# Substitutions in a minibinder against an actinomycete luciferase family protein

An aspartate stands out at the edge of an otherwise largely nonpolar site on the target, a luciferase family protein from Actinomycetes. Beside it lies a helix presenting alanine, isoleucine, leucine and valine side chains, followed by a short loop. The starting design, a 93-residue minibinder, meets this surface with its first and third helices. All structures and binding outcomes described here are computed rather than measured.

Target sequence: MSDDHGDVLWEAFVIALLAVGPVAERRSRYGDKPALFTASREIAHMEAPGVIDLRITRAGWRQVQEHFSGDPAVRRDPSRRDWIELHVSSSADLDRLGGLLAAALAANS

Starting design: DDDDEEDEAEQLIELLKLAKEFHRERAKYAKKVRSGDESDDDVRKAYKKFKKIYRRLKKLKKRSDDRFIRRIIKEILQKLKEILRELARKRKR

Backbone model:
Amino acid sequence: MSDDHGDVLWEAFVIALLAVGPVAERRSRYGDKPALFTASREIAHMEAPGVIDLRITRAGWRQVQEHFSGDPAVRRDPSRRDWIELHVSSSADLDRLGGLLAAALAANS
Amino acid sequence: DDDDEEDEAEQLIELLKLAKEFHRERAKYAKKVRSGDESDDDVRKAYKKFKKIYRRLKKLKKRSDDRFIRRIIKEILQKLKEILRELARKRKR
Repeated sequence: MSDDHGDVLWEAFVIALLAVGPVAERRSRYGDKPALFTASREIAHMEAPGVIDLRITRAGWRQVQEHFSGDPAVRRDPSRRDWIELHVSSSADLDRLGGLLAAALAANS
Repeated sequence: DDDDEEDEAEQLIELLKLAKEFHRERAKYAKKVRSGDESDDDVRKAYKKFKKIYRRLKKLKKRSDDRFIRRIIKEILQKLKEILRELARKRKR
């Protein structure tokens, strides 16, 4: 995936989160990459073009796992209990993941 | 034939601007409510600002054929409808 396409998907992701609640784009605390913050907490960052780490929290994941655990765009690392990795190839993926994005923002509010 | 030179990138930029504006105005108004010093003038001004954002989003939605853009606008419009209904009730009291 090209860097330009990845940037468009990141901006679409930002817009999808803004539909749910207030977030601010800043530099990540975990490296030189774009990130999204609630009032004082980083809740997402772009690891690579089309690859977004999102802070869902354990409790947030339990609320939505029935609907999203089988989604091919959603990957979990058991060693990082509060985070999920989103593999997004199009805005249609972001559209499908809307409930997951809403749960993540609610868990970090 | 579509005469519109506008593309999805331009629509996303406008949507981002409106979404940020919505959240900025919502935060401003929420602060006044929490302080307990919400005046009739504050309610009137907030209503005008949110109504303007609502109309701009409706206009953008009419111009957009993109499912993602239209869904995002719909979600923000739903929140705006609730806010405008609440403000309208306050103005009548």

The binder's first helix runs across target Ile15 and Leu18, while its third covers target Ala16, Ala19 and Val20 and reaches the aspartate, Asp95. Each candidate is built on the best design so far and compared with it.

## 1. Phe68Asp

Carrying Phe68Asp, the binder is predicted to bind worse than the starting design. Phe68, on the third helix, rests against target Ala12, Ala16, Ser91, Leu94 and Asp95, bridging two target helices. Aspartate gives up that broad surface and would bring a negative charge near Asp95. Either could explain the loss, although the candidate has no reliable modelled pose to confirm it.

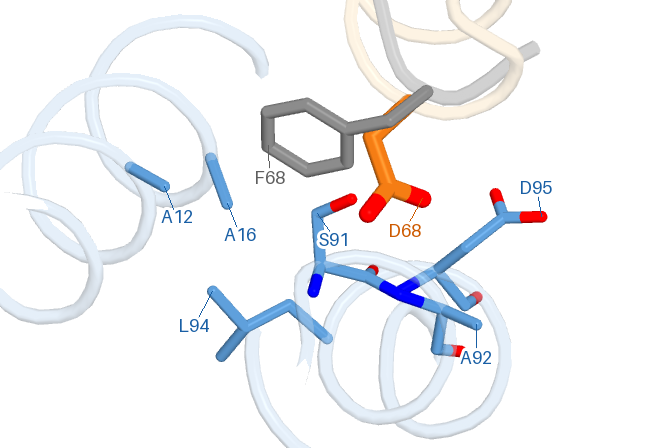
Phe68Asp, laid onto the earlier design's pose, near target Ala12, Ala16, Ser91, Leu94 and Asp95, with the old side chain gray, the new one orange and target residues blue. These views use one predicted model apiece and draw its polar contacts as dashes; some don't hold up in repeat predictions, and the text doesn't count them.

## 2. Ile72Trp + Glu75Leu

Here is what Ile72Trp + Glu75Leu does to this binder: it lowers predicted affinity. On the third helix, Ile72 sits against target Ile15, Ala16 and Ala19, while Glu75 only grazes Ala19. Tryptophan may be too large for this space, but the new placement is uncertain and the leucine could also contribute.

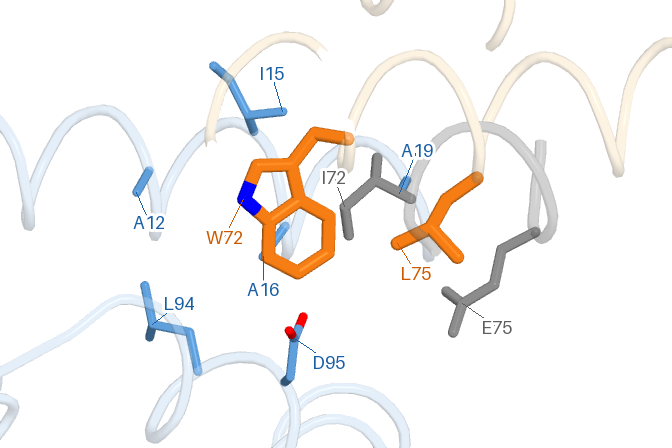
Ile72Trp + Glu75Leu with target Ile15, Ala16, Ala19 and Asp95.

## 3. Leu12Gly + Arg71Gln

Leu12Gly + Arg71Gln weakens predicted binding to the target. Leu12, on the first helix, touches target Ile15, and Arg71, on the third, forms a salt bridge with target Asp95. Glycine removes a nonpolar side chain and tends to destabilize helices, while glutamine removes the charge. Without a dependable pose, both remain possible causes.

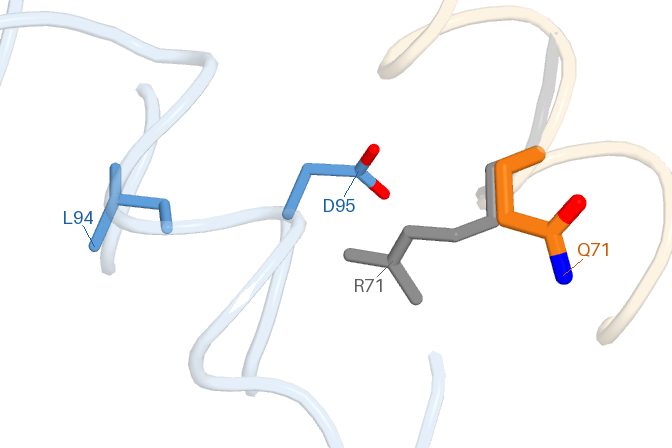
Arg71Gln, laid onto the earlier design's pose, beside target Leu94 and Asp95.

## 4. Lys20Met + Arg71Thr

Bearing Lys20Met + Arg71Thr, the binder is expected to bind the target less strongly. Lys20, on the first helix, lies against target Leu18. Methionine could in principle keep such a contact, whereas threonine cannot reproduce the salt bridge from Arg71 to target Asp95. The complex is too uncertain to show which change matters.

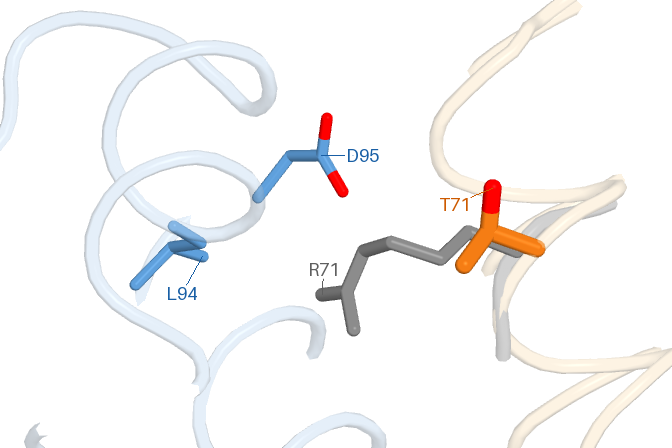
Arg71Thr beside target Leu94 and Asp95.

## 5. Glu75Tyr + Ile76Leu

If Glu75Tyr + Ile76Leu goes ahead, the best design so far is expected to remain the better binder. Both positions face target Ala19, with Ile76 making the closer contact. Tyrosine adds bulk and leucine shifts the branching of the side chain, which might disturb the fit, but no trustworthy pose is available to explain the result.

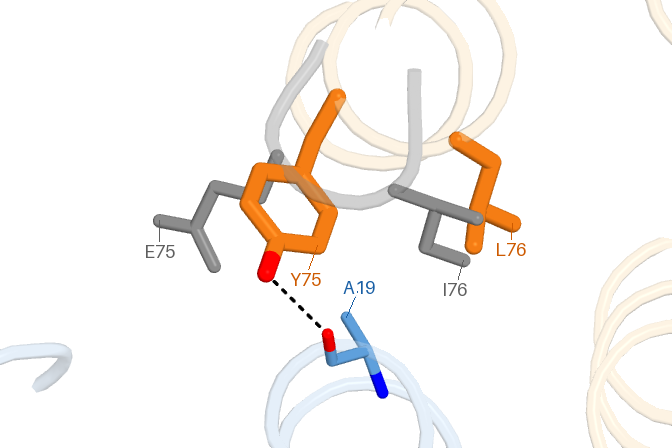
Glu75Tyr + Ile76Leu around target Ala19.

## 6. Glu75Arg + Lys79Ile

Carrying Glu75Arg + Lys79Ile, the binder is predicted to bind worse than the best design so far. Lys79, further along the third helix, leans on target Val20. Isoleucine looks like a natural partner for valine, yet it lacks the reach and flexibility of lysine. The arginine also reverses the charge near target Ala19. Neither new side chain can be placed reliably, so the cause is unresolved.

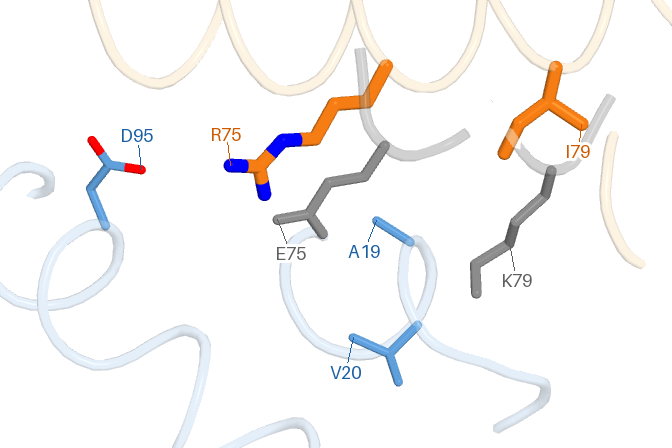
Glu75Arg + Lys79Ile with target Ala19, Val20 and Asp95.

## 7. Phe68Val

Phe68Val has this effect on the binder: it lowers computed affinity. Valine is nonpolar but probably too short to span target Ala12, Ala16, Ser91 and Leu94 as the ring does. The pose is again uncertain, but this single substitution suggests that nonpolar character alone is insufficient here.

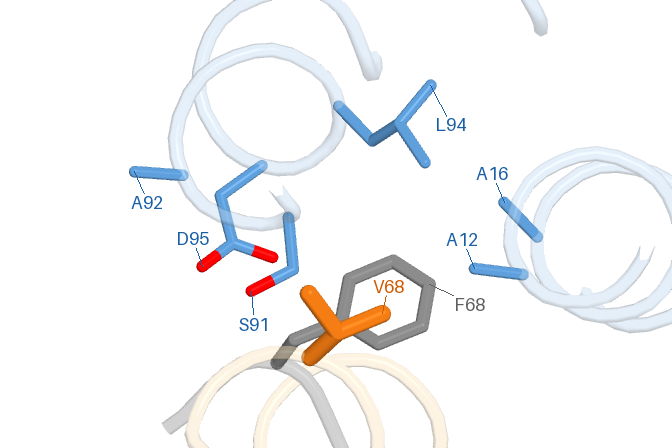
Phe68Val among target Ala12, Ala16, Ser91, Leu94 and Asp95.

## 8. Arg71Thr + Lys79Ile

Arg71Thr + Lys79Ile weakens modelled binding to the target. The pair replaces the side chains that meet target Asp95 and Val20 with short, β-branched residues, which are less suited to a helix. No convincing pose emerges. Both have appeared in other unfavorable pairs, but neither has been isolated.

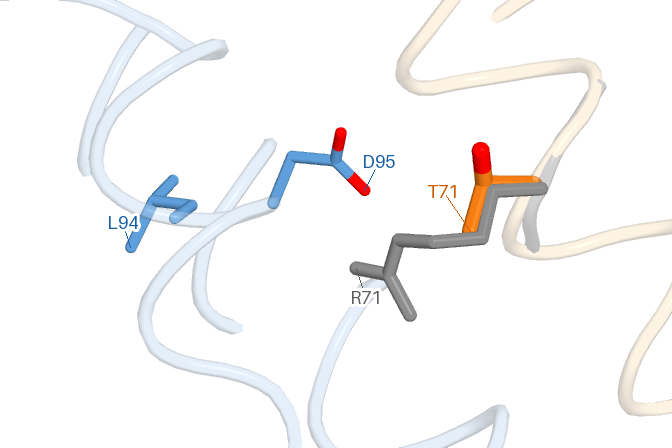
Arg71Thr, laid onto the earlier design's pose, near target Leu94 and Asp95.

## 9. Ile72Tyr + Glu75Trp

Bearing Ile72Tyr + Glu75Trp, the binder is predicted to bind the target less strongly. Two large rings now sit one turn apart, where the original residues faced target Ile15, Ala16 and Ala19. Crowding is a plausible reason, as in candidate 2, although the new contacts cannot be established.

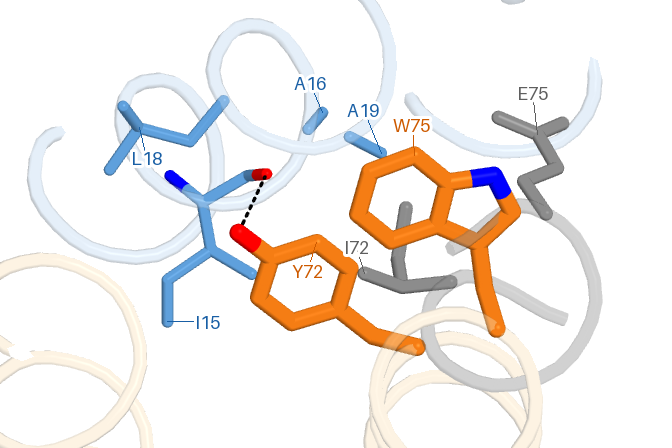
Ile72Tyr + Glu75Trp with target Ile15, Ala16, Leu18 and Ala19.

## 10. Arg67Ile + Lys79Arg

If Arg67Ile + Lys79Arg goes ahead, the best design so far is expected to stay the stronger binder. Arg67, on the third helix, forms its own salt bridge with target Asp95, which isoleucine cannot do. Lys79Arg keeps a long, positive side chain where lysine met target Val20. The lost bridge is the more obvious suspect, but the paired change and doubtful pose leave this open.

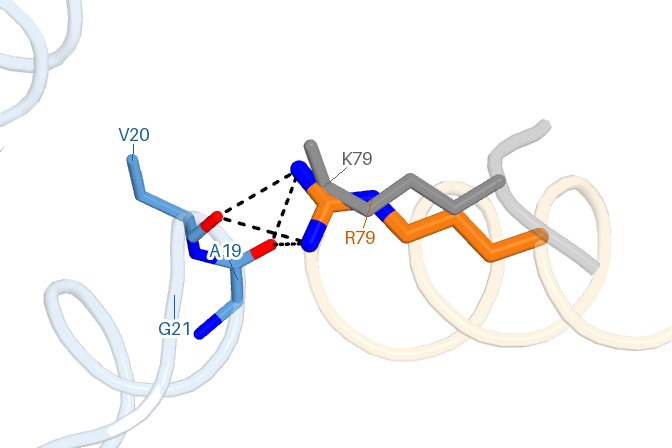
Lys79Arg near target Ala19, Val20 and Gly21.

## 11. Phe68Lys

Carrying Phe68Lys, the binder is predicted to bind worse than the best design so far, which is still the starting design. Lysine could in principle pair with target Asp95, but no well-defined complex results. Negative, small nonpolar and positive replacements have all lost ground, suggesting that the ring's broad contact with target Ala12, Ala16 and Ser91 is hard to replace.

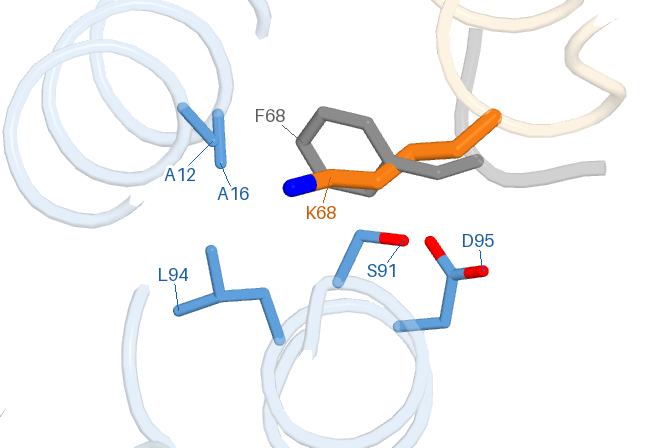
Phe68Lys among target Ala12, Ala16, Ser91, Leu94 and Asp95.

## 12. Lys20Arg + Ile72Lys

Here is what Lys20Arg + Ile72Lys does to this binder: it raises predicted affinity by a large margin. Arg20 exchanges the contact with target Leu18 for a salt bridge to target Glu25. Lys72 keeps the contacts with target Ile15, Ala16 and Ala19 and adds a salt bridge to Asp95. Its hydrocarbon stem can evidently stand in for isoleucine while its amine reaches the acid.

Nearby, binder Leu16 gains target Val14, binder Glu75 settles against target Ala19, and binder Phe68 gains target Ile15 while losing Leu94. The two new charge pairs probably help, though their shares cannot be separated. Both substitutions are carried forward.

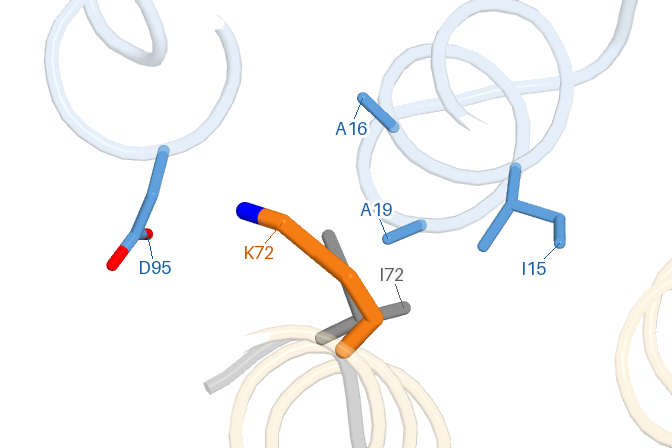
Ile72Lys with target Ile15, Ala16, Ala19 and Asp95.

## 13. Leu16Asn + Lys72Ser

Leu16Asn + Lys72Ser greatly weakens predicted binding, and the binder adopts a different pose. Binder Leu16 had covered target Val14 and Ile15. Asn16 instead hydrogen bonds to the backbone of target Leu18 and Gly21 and touches Pro22. Ser72 merely brushes target Ala24 and Arg26, with the nonpolar contacts and salt bridge of Lys72 gone. The new hydrogen bonds apparently cannot compensate, and the pair is discarded.

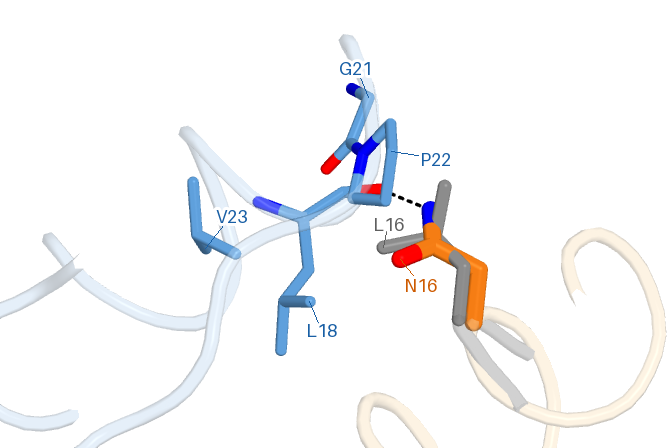
Leu16Asn, with the old binder laid onto the new pose, near target Leu18, Gly21, Pro22 and Val23.

## 14. Phe68Tyr + Glu75Asp

Bearing Phe68Tyr + Glu75Asp, the binder is expected to bind the target far less strongly. Tyr68 hydrogen bonds to the backbone of target Ala12 and touches Ala12, Ser91, Leu94 and Asp95, but loses Ile15 and Ala16. The shorter Asp75 hardly reaches target Ala19. Thinner coverage of the nonpolar helix may explain the drop, with either substitution potentially responsible. Neither is kept.

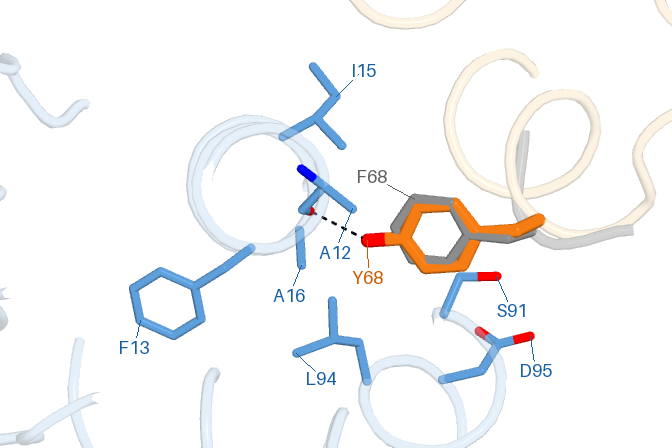
Phe68Tyr among target Ala12, Ile15, Ala16, Ser91, Leu94 and Asp95.

## 15. Ile13Ala + Arg71Asn

If Ile13Ala + Arg71Asn goes ahead, the best design so far is predicted to be outperformed. Position 13, on the first helix, only skims target Glu11 before and after, although binder Leu16 now gains contact with that glutamate. Asn71 stays against target Asp95, replacing the salt bridge with a hydrogen bond.

With binder Arg67 and Lys72 available to pair with Asp95, a third positive charge may be unnecessary. The earlier neutral replacements at position 71 lacked Lys72 and had different partner substitutions. The gain cannot be assigned to either change alone, and both are carried forward.

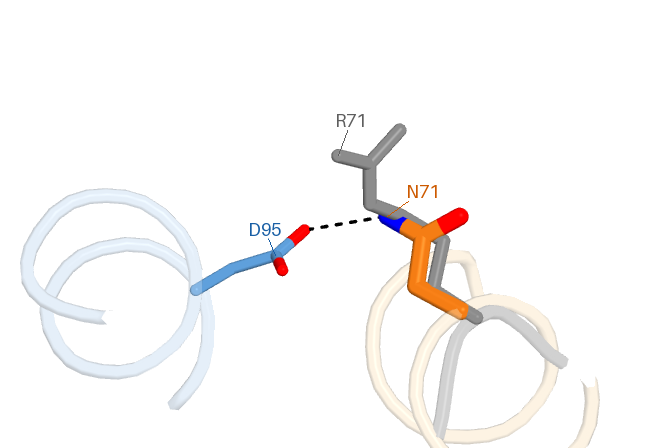
Arg71Asn beside target Asp95.

## 16. Leu12Met

Carrying Leu12Met, the binder is predicted to bind about as well as the best design so far. Methionine keeps the contact with target Ile15 and extends to Glu11 and Ala12. The wider contact brings no clear benefit, perhaps because a more flexible side chain costs more to hold in place. Leucine is retained.

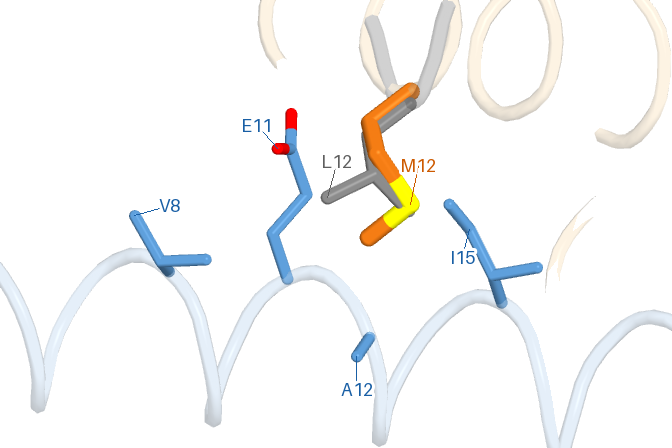
Leu12Met with target Val8, Glu11, Ala12 and Ile15.

## 17. His23Asn

His23Asn has this effect on the binder: it raises computed affinity. His23, on the first helix, hydrogen bonds to the backbone of target Leu18 and touches Leu18, Gly21 and Pro22. Asn23 still touches Leu18 but bonds to the backbone of target Val23 instead. Binder Arg26 now hydrogen bonds to the backbone of target Leu18 and Gly21, while binder Lys72 loses contact with target Ala19.

The smaller side chain seems to make room for arginine at the end of the target helix, where exposed carbonyls typically welcome hydrogen bond donors. His23Asn is carried forward.

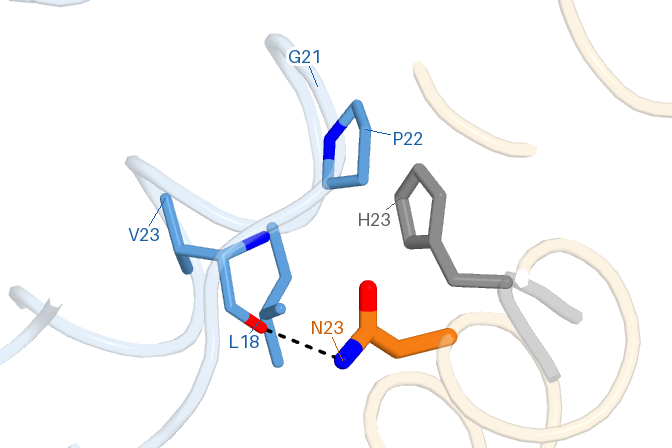
His23Asn with target Leu18, Gly21, Pro22 and Val23.

## 18. Ala19Met

Ala19Met sharply weakens predicted binding to the target. Binder Ala19, on the first helix, touches only target Leu18, whereas methionine also reaches target Ile15 and Ala19. Binder Leu12 gains target Ala12, and binder Lys79 bonds to the backbone of target Ala19. However, Asn23 loses both its Leu18 contact and its Val23 hydrogen bond, and binder Arg26 loses its bond to Leu18. The added bulk probably pries this polar network apart, so alanine is retained.

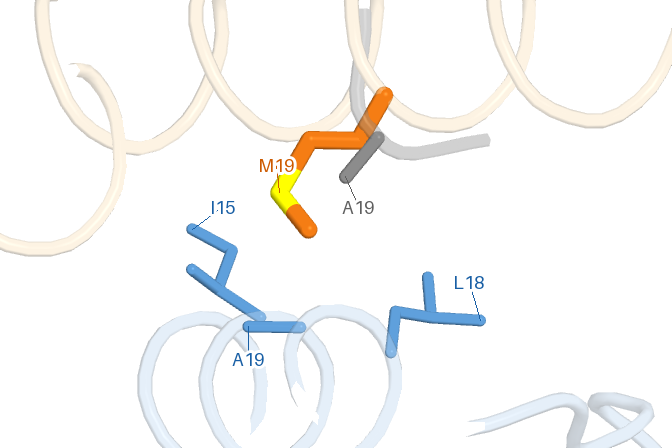
Binder Ala19Met with target Ile15, Leu18 and Ala19.

## The final design

The best design overall is candidate 17, which carries Ile13Ala + Lys20Arg + His23Asn + Arg71Asn + Ile72Lys. It is predicted to bind far better than the starting design, and its interface is modelled with confidence.

Final design: DDDDEEDEAEQLAELLKLAREFNRERAKYAKKVRSGDESDDDVRKAYKKFKKIYRRLKKLKKRSDDRFIRNKIKEILQKLKEILRELARKRKR

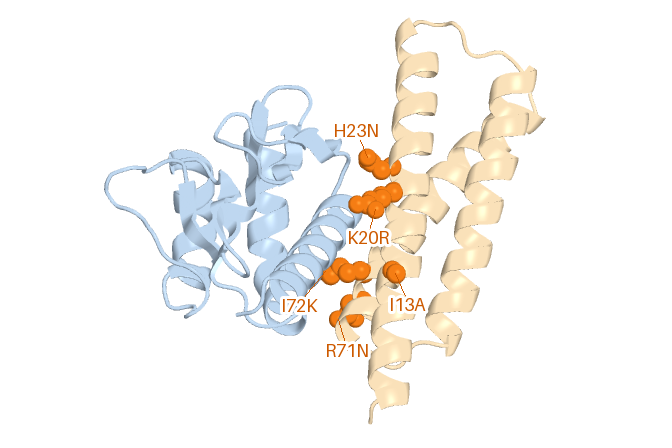
The whole final complex, with the target pale blue, the binder pale orange and side chains that differ from the start shown as orange spheres.

## What this target wants from a binder

The predictions favor close nonpolar coverage of the target helix. Binder Leu12, Leu15 and Leu16 gather around target Ile15, with methionine tolerated at position 12. Binder Phe68 spans target Ala12, Ile15, Ala16 and Ser91, and no candidate replacing it does as well. Binder Glu75 and Ile76 cover target Ala19, although Glu75 also lies near the like charge of Asp95, and binder Lys79 contacts target Val20 and its backbone.

Around this patch, the predictions favor polar side chains with suitable reach. Target Asp95 takes salt bridges from binder Arg67 and Lys72 and a hydrogen bond from Asn71, while target Glu25 pairs with binder Arg20. Binder Asn23 and Arg26 bond to the target backbone at Leu18, Gly21 and Val23, apparently helped by a small residue at binder position 19.

The predictions disfavor bulk at binder position 19 and the loss of Phe68. On the weaker evidence of paired substitutions, they also disfavor large rings at binder positions 72 and 75, and short polar residues at 16 and 72. Additional contacts appear useful only when they preserve the existing packing and backbone hydrogen bonds.